# Designing a minibinder for CB1 cannabinoid receptor-interacting protein 1

The target, CB1 cannabinoid receptor-interacting protein 1 from Orbiculariae: MSEKETQFQVTLGIKRDDGNAMVFYKVDGQRFENDNTIKMKVQTPYKFLLTIRPPQKIKIASAKGEELKMSSEEMSAEFSKYCYQWANNNIPITKKNRRLSFPLLLEIHNLGILELPLQLKFYQANDTTHSAWGKSLHHIEFDCVYKSGRSFVEILKTVYR

The starting minibinder: SKEELEAIIEELEKARKLIKRHGKGPSIFRVLFHIFRHLMKSEVLDKAIKEIFEELKEGAEEEDVERVDKILEKAIKQLKEKAKQ

Structure prediction before any mutation:
């Protein structure tokens, strides 16, 4: 067992890139692999807002096999902040009673791979009701630990707010 | 040691799941290279297992996801057998 651990918290926000509208989520409970389902729309631009405390440097972020474009990076003694852009061009509307596994993959400099497990449901682009039915997603908090010598960062706790 | 082999097996199993969920990507191959470098320095692993990891490096450089997954499966099986000894 490694004697050295590095602990940090990742705070993930999700907003539309075309106007900063927040997304909504539903508590599905134990029906699916993740208790929470984030609601999004097809053919809609989104951004991922990451805050890491204490600061850690993200080298590469990817989703669904694509590298995400970093639009901003801020480093300080207390935290690091990142904005990554992502648009759903090719993922279809999610069928009834189904959910999409959508992990965010972060390569953390000097540590390893952090996989943020997200569960999504995609609605049609002009949806005004179902995609907004649920709780407003302000952010998701991930309590993370890295054990020296490992290739992966582990998540100890996840909280939707 | 047995604990070291089991930790390596766990990371390889995670790598297989990651490849399945993401396909190809720079972070996946960096994980594989990290594991490969660690394993090639190990005095516990024999030549046959090290040869499998050389094949893994080649597959990762070509970004051949299906070949990499098959090599990972083979390596995991051999490491599990070694851990029983």
């Amino acid at each position: 067992m490694s004697e050295k651990e590095t602990q940090f918290q990742v705070t993930l926000g999700i907003k539309r890139d075309d106007g900063n509208a927040m997304v909504f989520y539903k508590v599905d409970g134990q029906r699916f692999e993740n208790d929470n389902t984030i609601k999004m729309k097809v053919q809609t631009p989104y951004k991922f807002l990451l805050t890491i405390r204490p600061p850690q440097k993200i080298k590469i972020a990817s989703a669904k096999g694509e590298e995400l474009k970093m639009s901003s990076e801020e480093m300080s003694a207390e935290f690091s902040k990142y904005c990554y852009q992502w648009a759903n061009n090719n993922i279809p509307i999610t069928k009834k009673n189904r959910r999409l596994s959508f992990p965010l993959l972060l390569e953390i400099h000097n540590l390893g791979i952090l996989e943020l497990p997200l569960q999504l449901k995609f609605y049609q682009a002009n949806d005004t009701t179902h995609s907004a039915w649920g709780k407003s997603l302000h952010h998701i908090e991930f309590d993370c630990v890295y054990k020296s010598g490992r290739s992966f960062v582990e998540i100890l706790k996840t909280v939707y707010r | 040691s047995k604990e070291e082999l089991e930790a390596i097996i766990e990371e390889l199993e995670k790598a297989r799941k990651l490849i399945k969920r993401h396909g190809k990507g720079p972070s996946i191959f960096r994980v594989l290279f990290h594991i490969f470098r660690h394993l090639m320095k190990s005095e516990v692993l024999d030549k046959a297992i090290k040869e499998i990891f050389e094949e893994l490096k080649e597959g990762a450089e070509e970004e051949d996801v299906e070949r990499v997954d098959k090599i990972l499966e083979k390596a995991i099986k051999q490491l599990k057998e070694k851990a029983k000894q």

All structures here are modeled, so every effect on binding is a prediction, not a measurement.

## Helices 1 and 2 of the binder

Would F29M/F33T/K82E be a step backward for this binder? No, the prediction is more like standing still. Positions 29 and 33 in helix 2 and position 82 in helix 4 make no lasting contact with the target before or after. The starting design remains the reference, the best design so far.

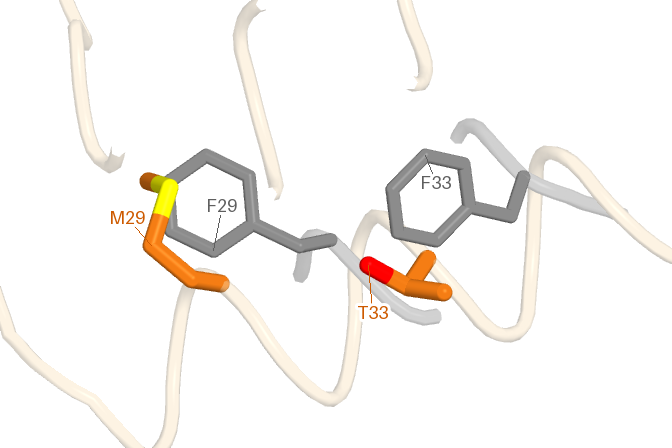
F29M and F33T, with old side chains gray and new ones orange; target residues, blue in close-ups, are too distant to appear. The close-ups each come from a single predicted structure, whose polar contacts are dashed; only those that persist from model to model count as bonds in the text.

Does the binder bind the target better with E10K/E11S/L18F/R21A? No, it is predicted to bind far worse, with no reliable pose. In the reference's helix 1, Glu11 hydrogen-bonds to target Ser151, Leu18 rests on target Leu105, and Arg21 forms a salt bridge with target Glu115. The candidate replaces them all and puts a positive charge near target Arg150, so no single edit can be blamed.

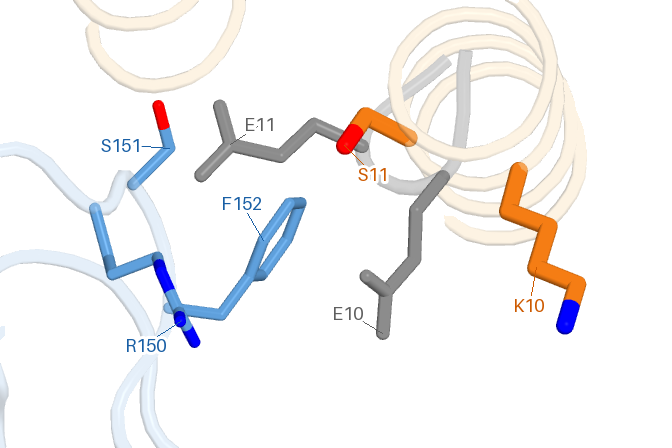
E11S and E10K beside target Arg150, Ser151 and Phe152.

Would you expect E11L/L18Y/R21L to help this binder engage the target? No, it should greatly hinder engagement, and the model finds no convincing arrangement. Leucine can reproduce neither Glu11's side-chain hydrogen bonding nor Arg21's salt bridge, and tyrosine may be too bulky against target Leu105.

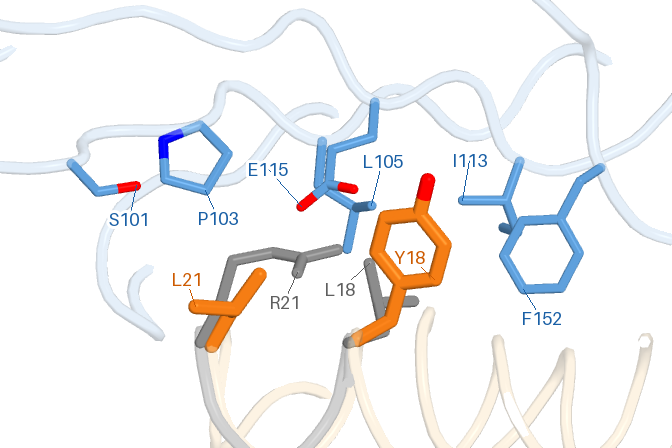
L18Y and R21L, laid onto the reference pose, near target Pro103, Leu105 and Glu115.

Would E11L/K14R/R21F be a step backward? Yes, predicted binding worsens sharply, again without a trustworthy pose. Leu18 stays, and arginine keeps the charge that pairs Lys14 with target Glu154. That makes the loss of polar side chains at 11 and 21 the likelier cause.

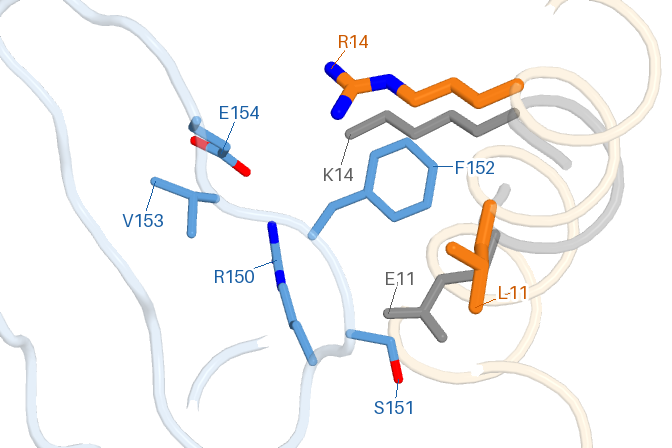
E11L and K14R beside target Arg150, Ser151, Phe152 and Glu154.

## Helix 2 and the target's strands

Does the binder bind better with S27A/R30I/H34D/L45I? No, about the same in the model, so the reference stands. Arg30 had paired with target Glu107 while lying near the like-charged Lys59; Ile30 instead packs against target Ile60, Leu105, Glu107 and Ile113. Asp34 reaches target Ile113 but brings negative charge close to Glu107, perhaps cancelling a packing gain. Positions 27 and 45 make little or no contact.

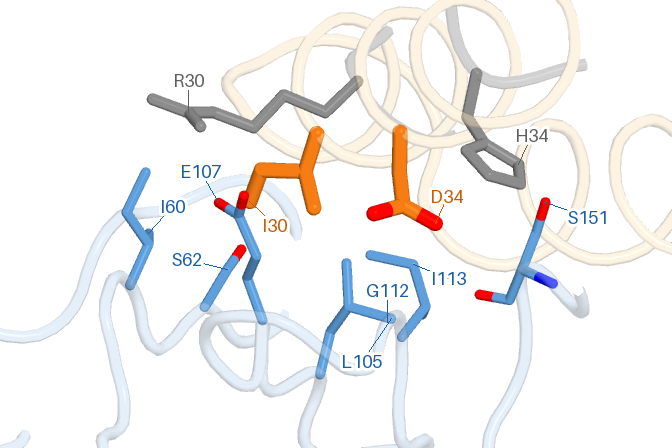
R30I and H34D among target Ile60, Leu105, Glu107 and Ile113.

Would you expect E11D/F33T/H34V to help? Yes, the model says it should, and this candidate becomes the reference. The shorter Asp11 forms a salt bridge with target Arg150, keeps the hydrogen bond to Ser151's backbone and lies against Phe152. Binder Ala7 now meets Arg150 too. Where His34 only grazed target Ser151, Val34 fits against Glu107, Ile113 and Ser151. Thr33 stays out of contact, so positions 11 and 34 plausibly account for the gain.

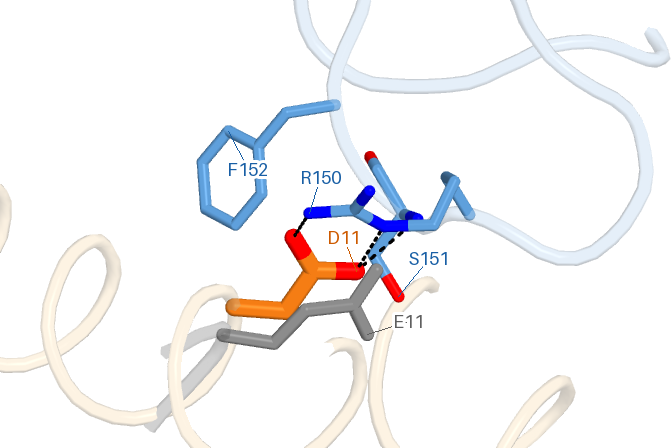
E11D beside target Arg150, Ser151 and Phe152.

Would K24P/F29M/R30I/K41Q be a step backward? No, it is a predicted step forward, and all these edits enter the reference. Ile30 keeps contact with target Ile60, shedding both the Glu107 salt bridge and the repulsion from Lys59. Pro24 only brushes target Gly65, but binder Pro26 now settles against Gly65 and Glu66, possibly because the new proline stiffens the preceding loop. Met29 and Gln41 have no stable contacts, and the credit cannot be divided.

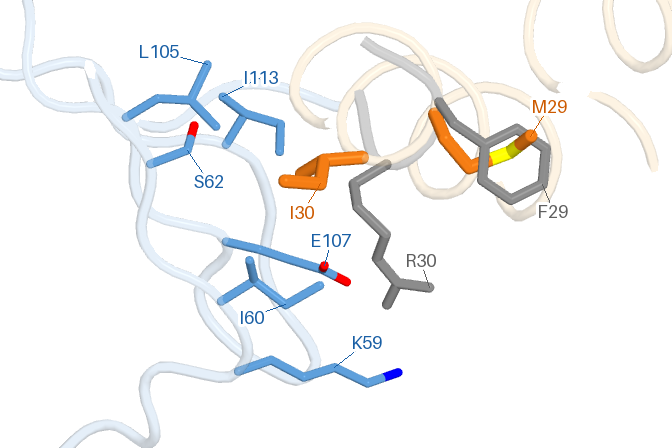
R30I and F29M near target Lys59, Ile60 and Glu107.

## The target's loops around Ser151 and Gly65

Does the binder bind better with R21K/V31I/H38I/Q41R? No, it is predicted to bind worse. His38 in helix 2 had hydrogen-bonded to target Ser151 and the backbone of Arg150, which isoleucine's side chain cannot do. Arg41 bonds to target Gly149's backbone but approaches the positive Arg150. Lys21 preserves the Glu115 salt bridge, yet the binder shifts, Ile31 loses its light contacts, and Leu18 slides from target Leu105 to Phe152.

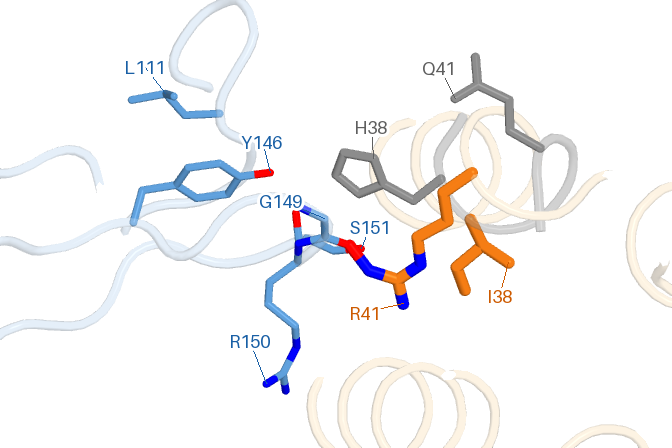
H38I and Q41R beside target Gly149, Arg150 and Ser151.

Would you expect E10A/P24H/I30R to help? No, it should hinder engagement greatly. Ala10 gives up the salt bridge that Glu10 makes with target Arg150 in this reference. His24 leans on target Gly65, but binder Pro26 loses Gly65 and Glu66, which fits the idea that Pro24 positions it. Arg30 touches target Ile60 without recovering its old pairing with Glu107.

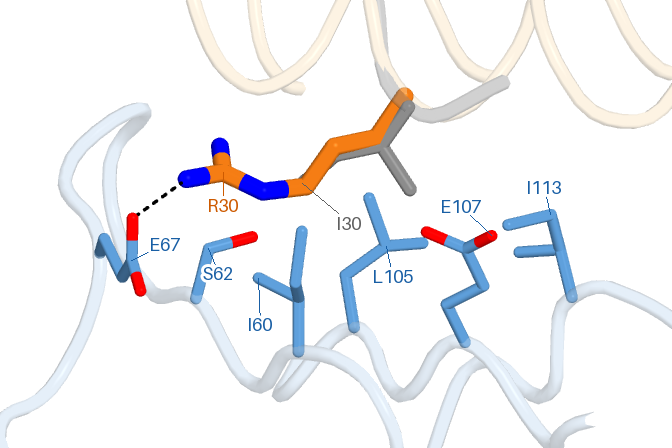
I30R near target Ile60, Leu105 and Glu107.

Would A7E/E10Y/L18N be a step backward? Yes, computed binding worsens greatly. Glu7 touches target Arg150, as alanine did, but does not replace the salt bridge lost with Tyr10. Asn18 hydrogen-bonds to target Glu115 and abandons the packing on Leu105, while binder His22 loses its own bond to Glu115. The new polar contact looks like poor compensation.

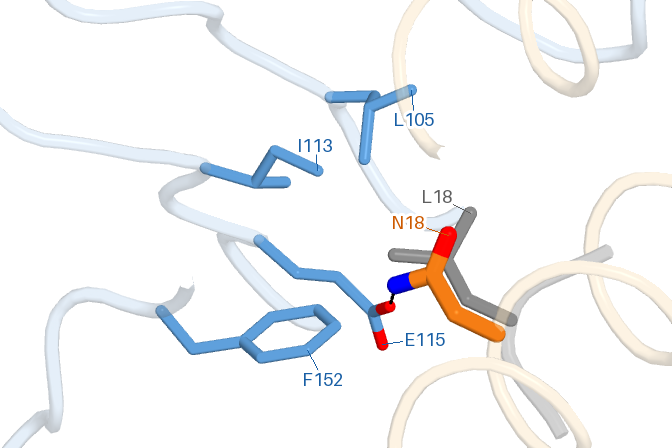
L18N among target Leu105, Ile113, Glu115 and Phe152.

Does the binder bind better with E10H/D11G/V34L? No, far worse by prediction, and no dependable pose emerges. Both acids that paired with target Arg150 are gone, and glycine tends to destabilize a helix. Leu34 might also crowd target Glu107 and Ile113, though this candidate cannot show that.

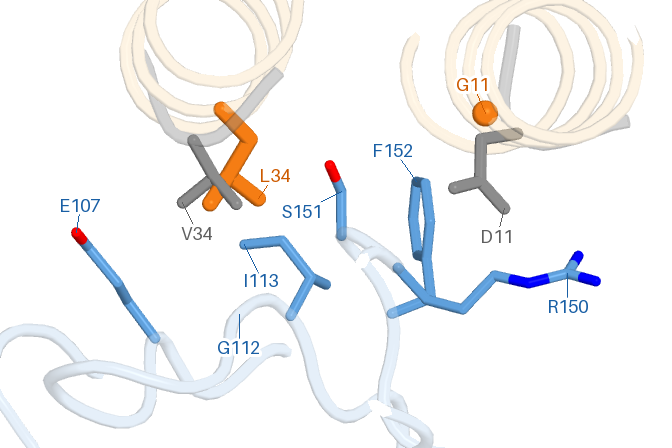
V34L and D11G with target Glu107, Ile113, Arg150 and Ser151.

## The later turns of helix 2 and the middle of helix 1

Would you expect R37M/V68A/K84A to help? Yes, it should help, and the candidate becomes the reference. Arg37 merely grazed target Leu111, and neither Met37 nor the helix 4 alanines hold any contact. Binder Ile35 takes over from Val34 in packing against target Ser151. These small differences do not explain the predicted gain.

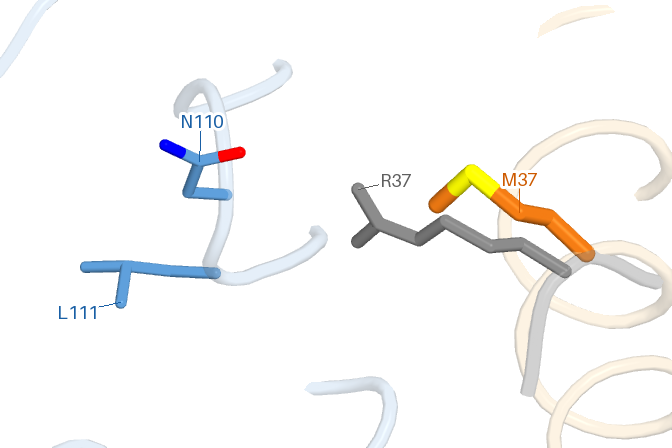
R37M near target Asn110 and Leu111.

Would K14R/I35L/H38M be a step backward? Yes, predicted binding worsens by a wide margin. Arg14 retains the contacts with target Phe152 and Glu154, so suspicion falls on helix 2. Leu35 hardly reaches target Ser151, whereas Ile35 packed on both it and Phe152. Met38 rests on target Gly149, without histidine's hydrogen bonds.

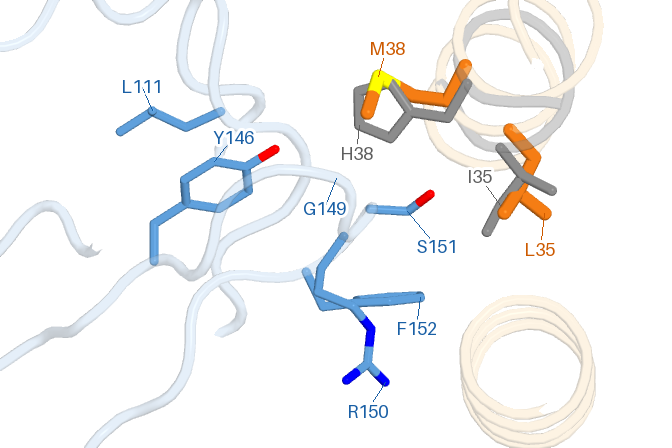
H38M and I35L beside target Gly149, Arg150, Ser151 and Phe152.

Does the binder bind better with A7F/A15L/L18N/R21Q? No, the modeled result is far worse, with no credible pose. Asn18 removes the nonpolar side chain facing target Leu105, and Gln21 removes the charge facing Glu115. Larger residues at 7 and 15 may also crowd target Arg150 and Phe152.

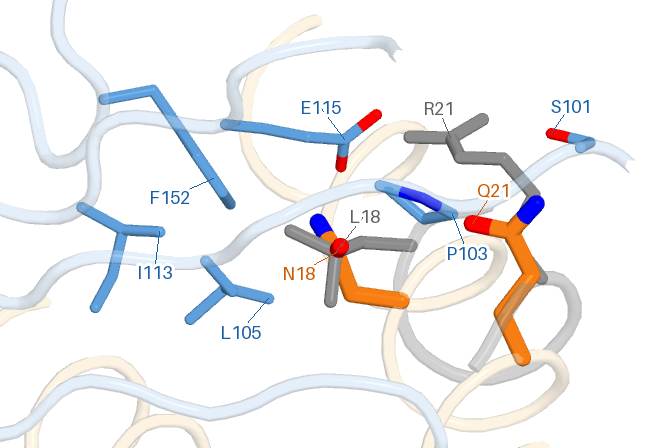
L18N and R21Q near target Pro103, Leu105 and Glu115.

Would you expect S27T/I35V/H38I to help? No, it should hinder engagement. Thr27 loses serine's faint contacts, the smaller Val35 falls short of target Ser151 and Phe152, and Ile38 again lacks the hydrogen bonds. As in the earlier H38I candidate, the binder shifts. Its Met29 now meets target Ile60 and Leu105, while Ile30 leaves Ile60 and Val34 leaves Glu107.

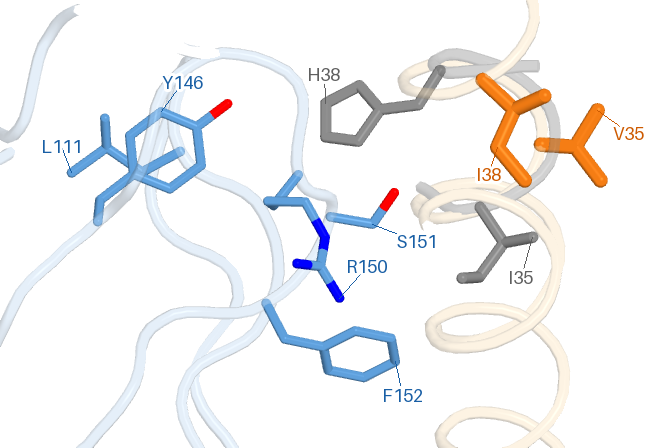
H38I and I35V beside target Arg150, Ser151 and Phe152.

Would V34H/H38N/Q78K be a step backward? Yes, predicted binding worsens. Asn38 still hydrogen-bonds to target Ser151, but its backbone partner changes from Arg150 to Gly149. His34 trades target Glu107 for Gly112 and Ser151, displacing the contact that binder Ile35 had with Ser151. Lys78 makes no contact. Hydrogen bonding at 38 may need histidine's geometry, although the reversal at 34 could equally be responsible.

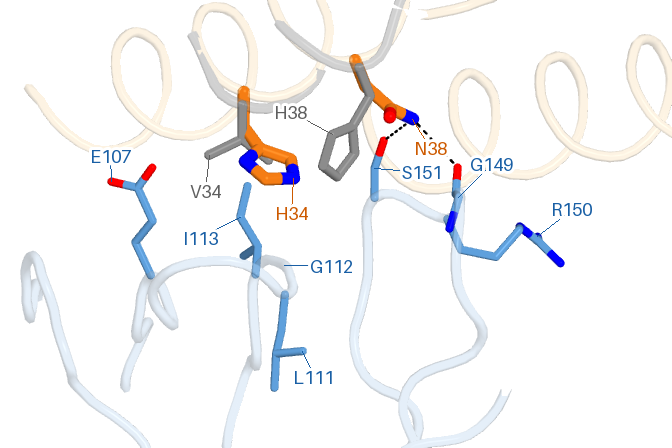
V34H and H38N with target Glu107, Ile113, Gly149 and Ser151.

## What this target wants from a binder

The best design carries E11D/K24P/F29M/R30I/F33T/H34V/R37M/K41Q/V68A/K84A. It has a confidently modeled interface and is predicted to bind far better than the start.

Its sequence: SKEELEAIIEDLEKARKLIKRHGPGPSIMIVLTVIFMHLMQSEVLDKAIKEIFEELKEGAEEEDVERADKILEKAIKQLKEKAAQ

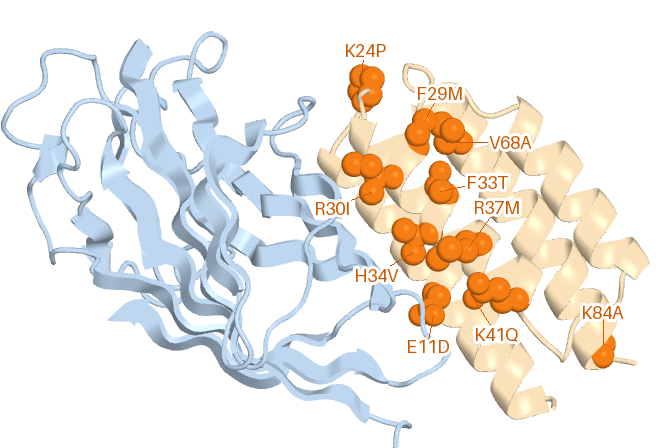
The final complex, with the target pale blue, the binder pale orange and side chains that differ from the start as orange spheres.

The predictions favor charge matching along helix 1: acids at binder positions 10 and 11, particularly Asp11, for target Arg150, Lys14 for Glu154, and Arg21 for Glu115. Binder His22 also bonds to Glu115 and packs on Pro103 and Leu105.

On the target's strands they favor medium-sized nonpolar side chains: binder Leu18 against Leu105, Ile30 against Ile60, and Val31 and Val34 against Ile113. For the target's loops they favor Ile35 on Ser151 and Phe152, His38 bonding to Ser151 and the Arg150 backbone, and Pro26, preceded by Pro24, against Gly65 through Glu67.

They argue against removing the charges at 10, 11 and 21, putting polar or aromatic residues at 18, or replacing Ile35 or His38. Because the edits always come in groups, these preferences are inferences from recurring patterns.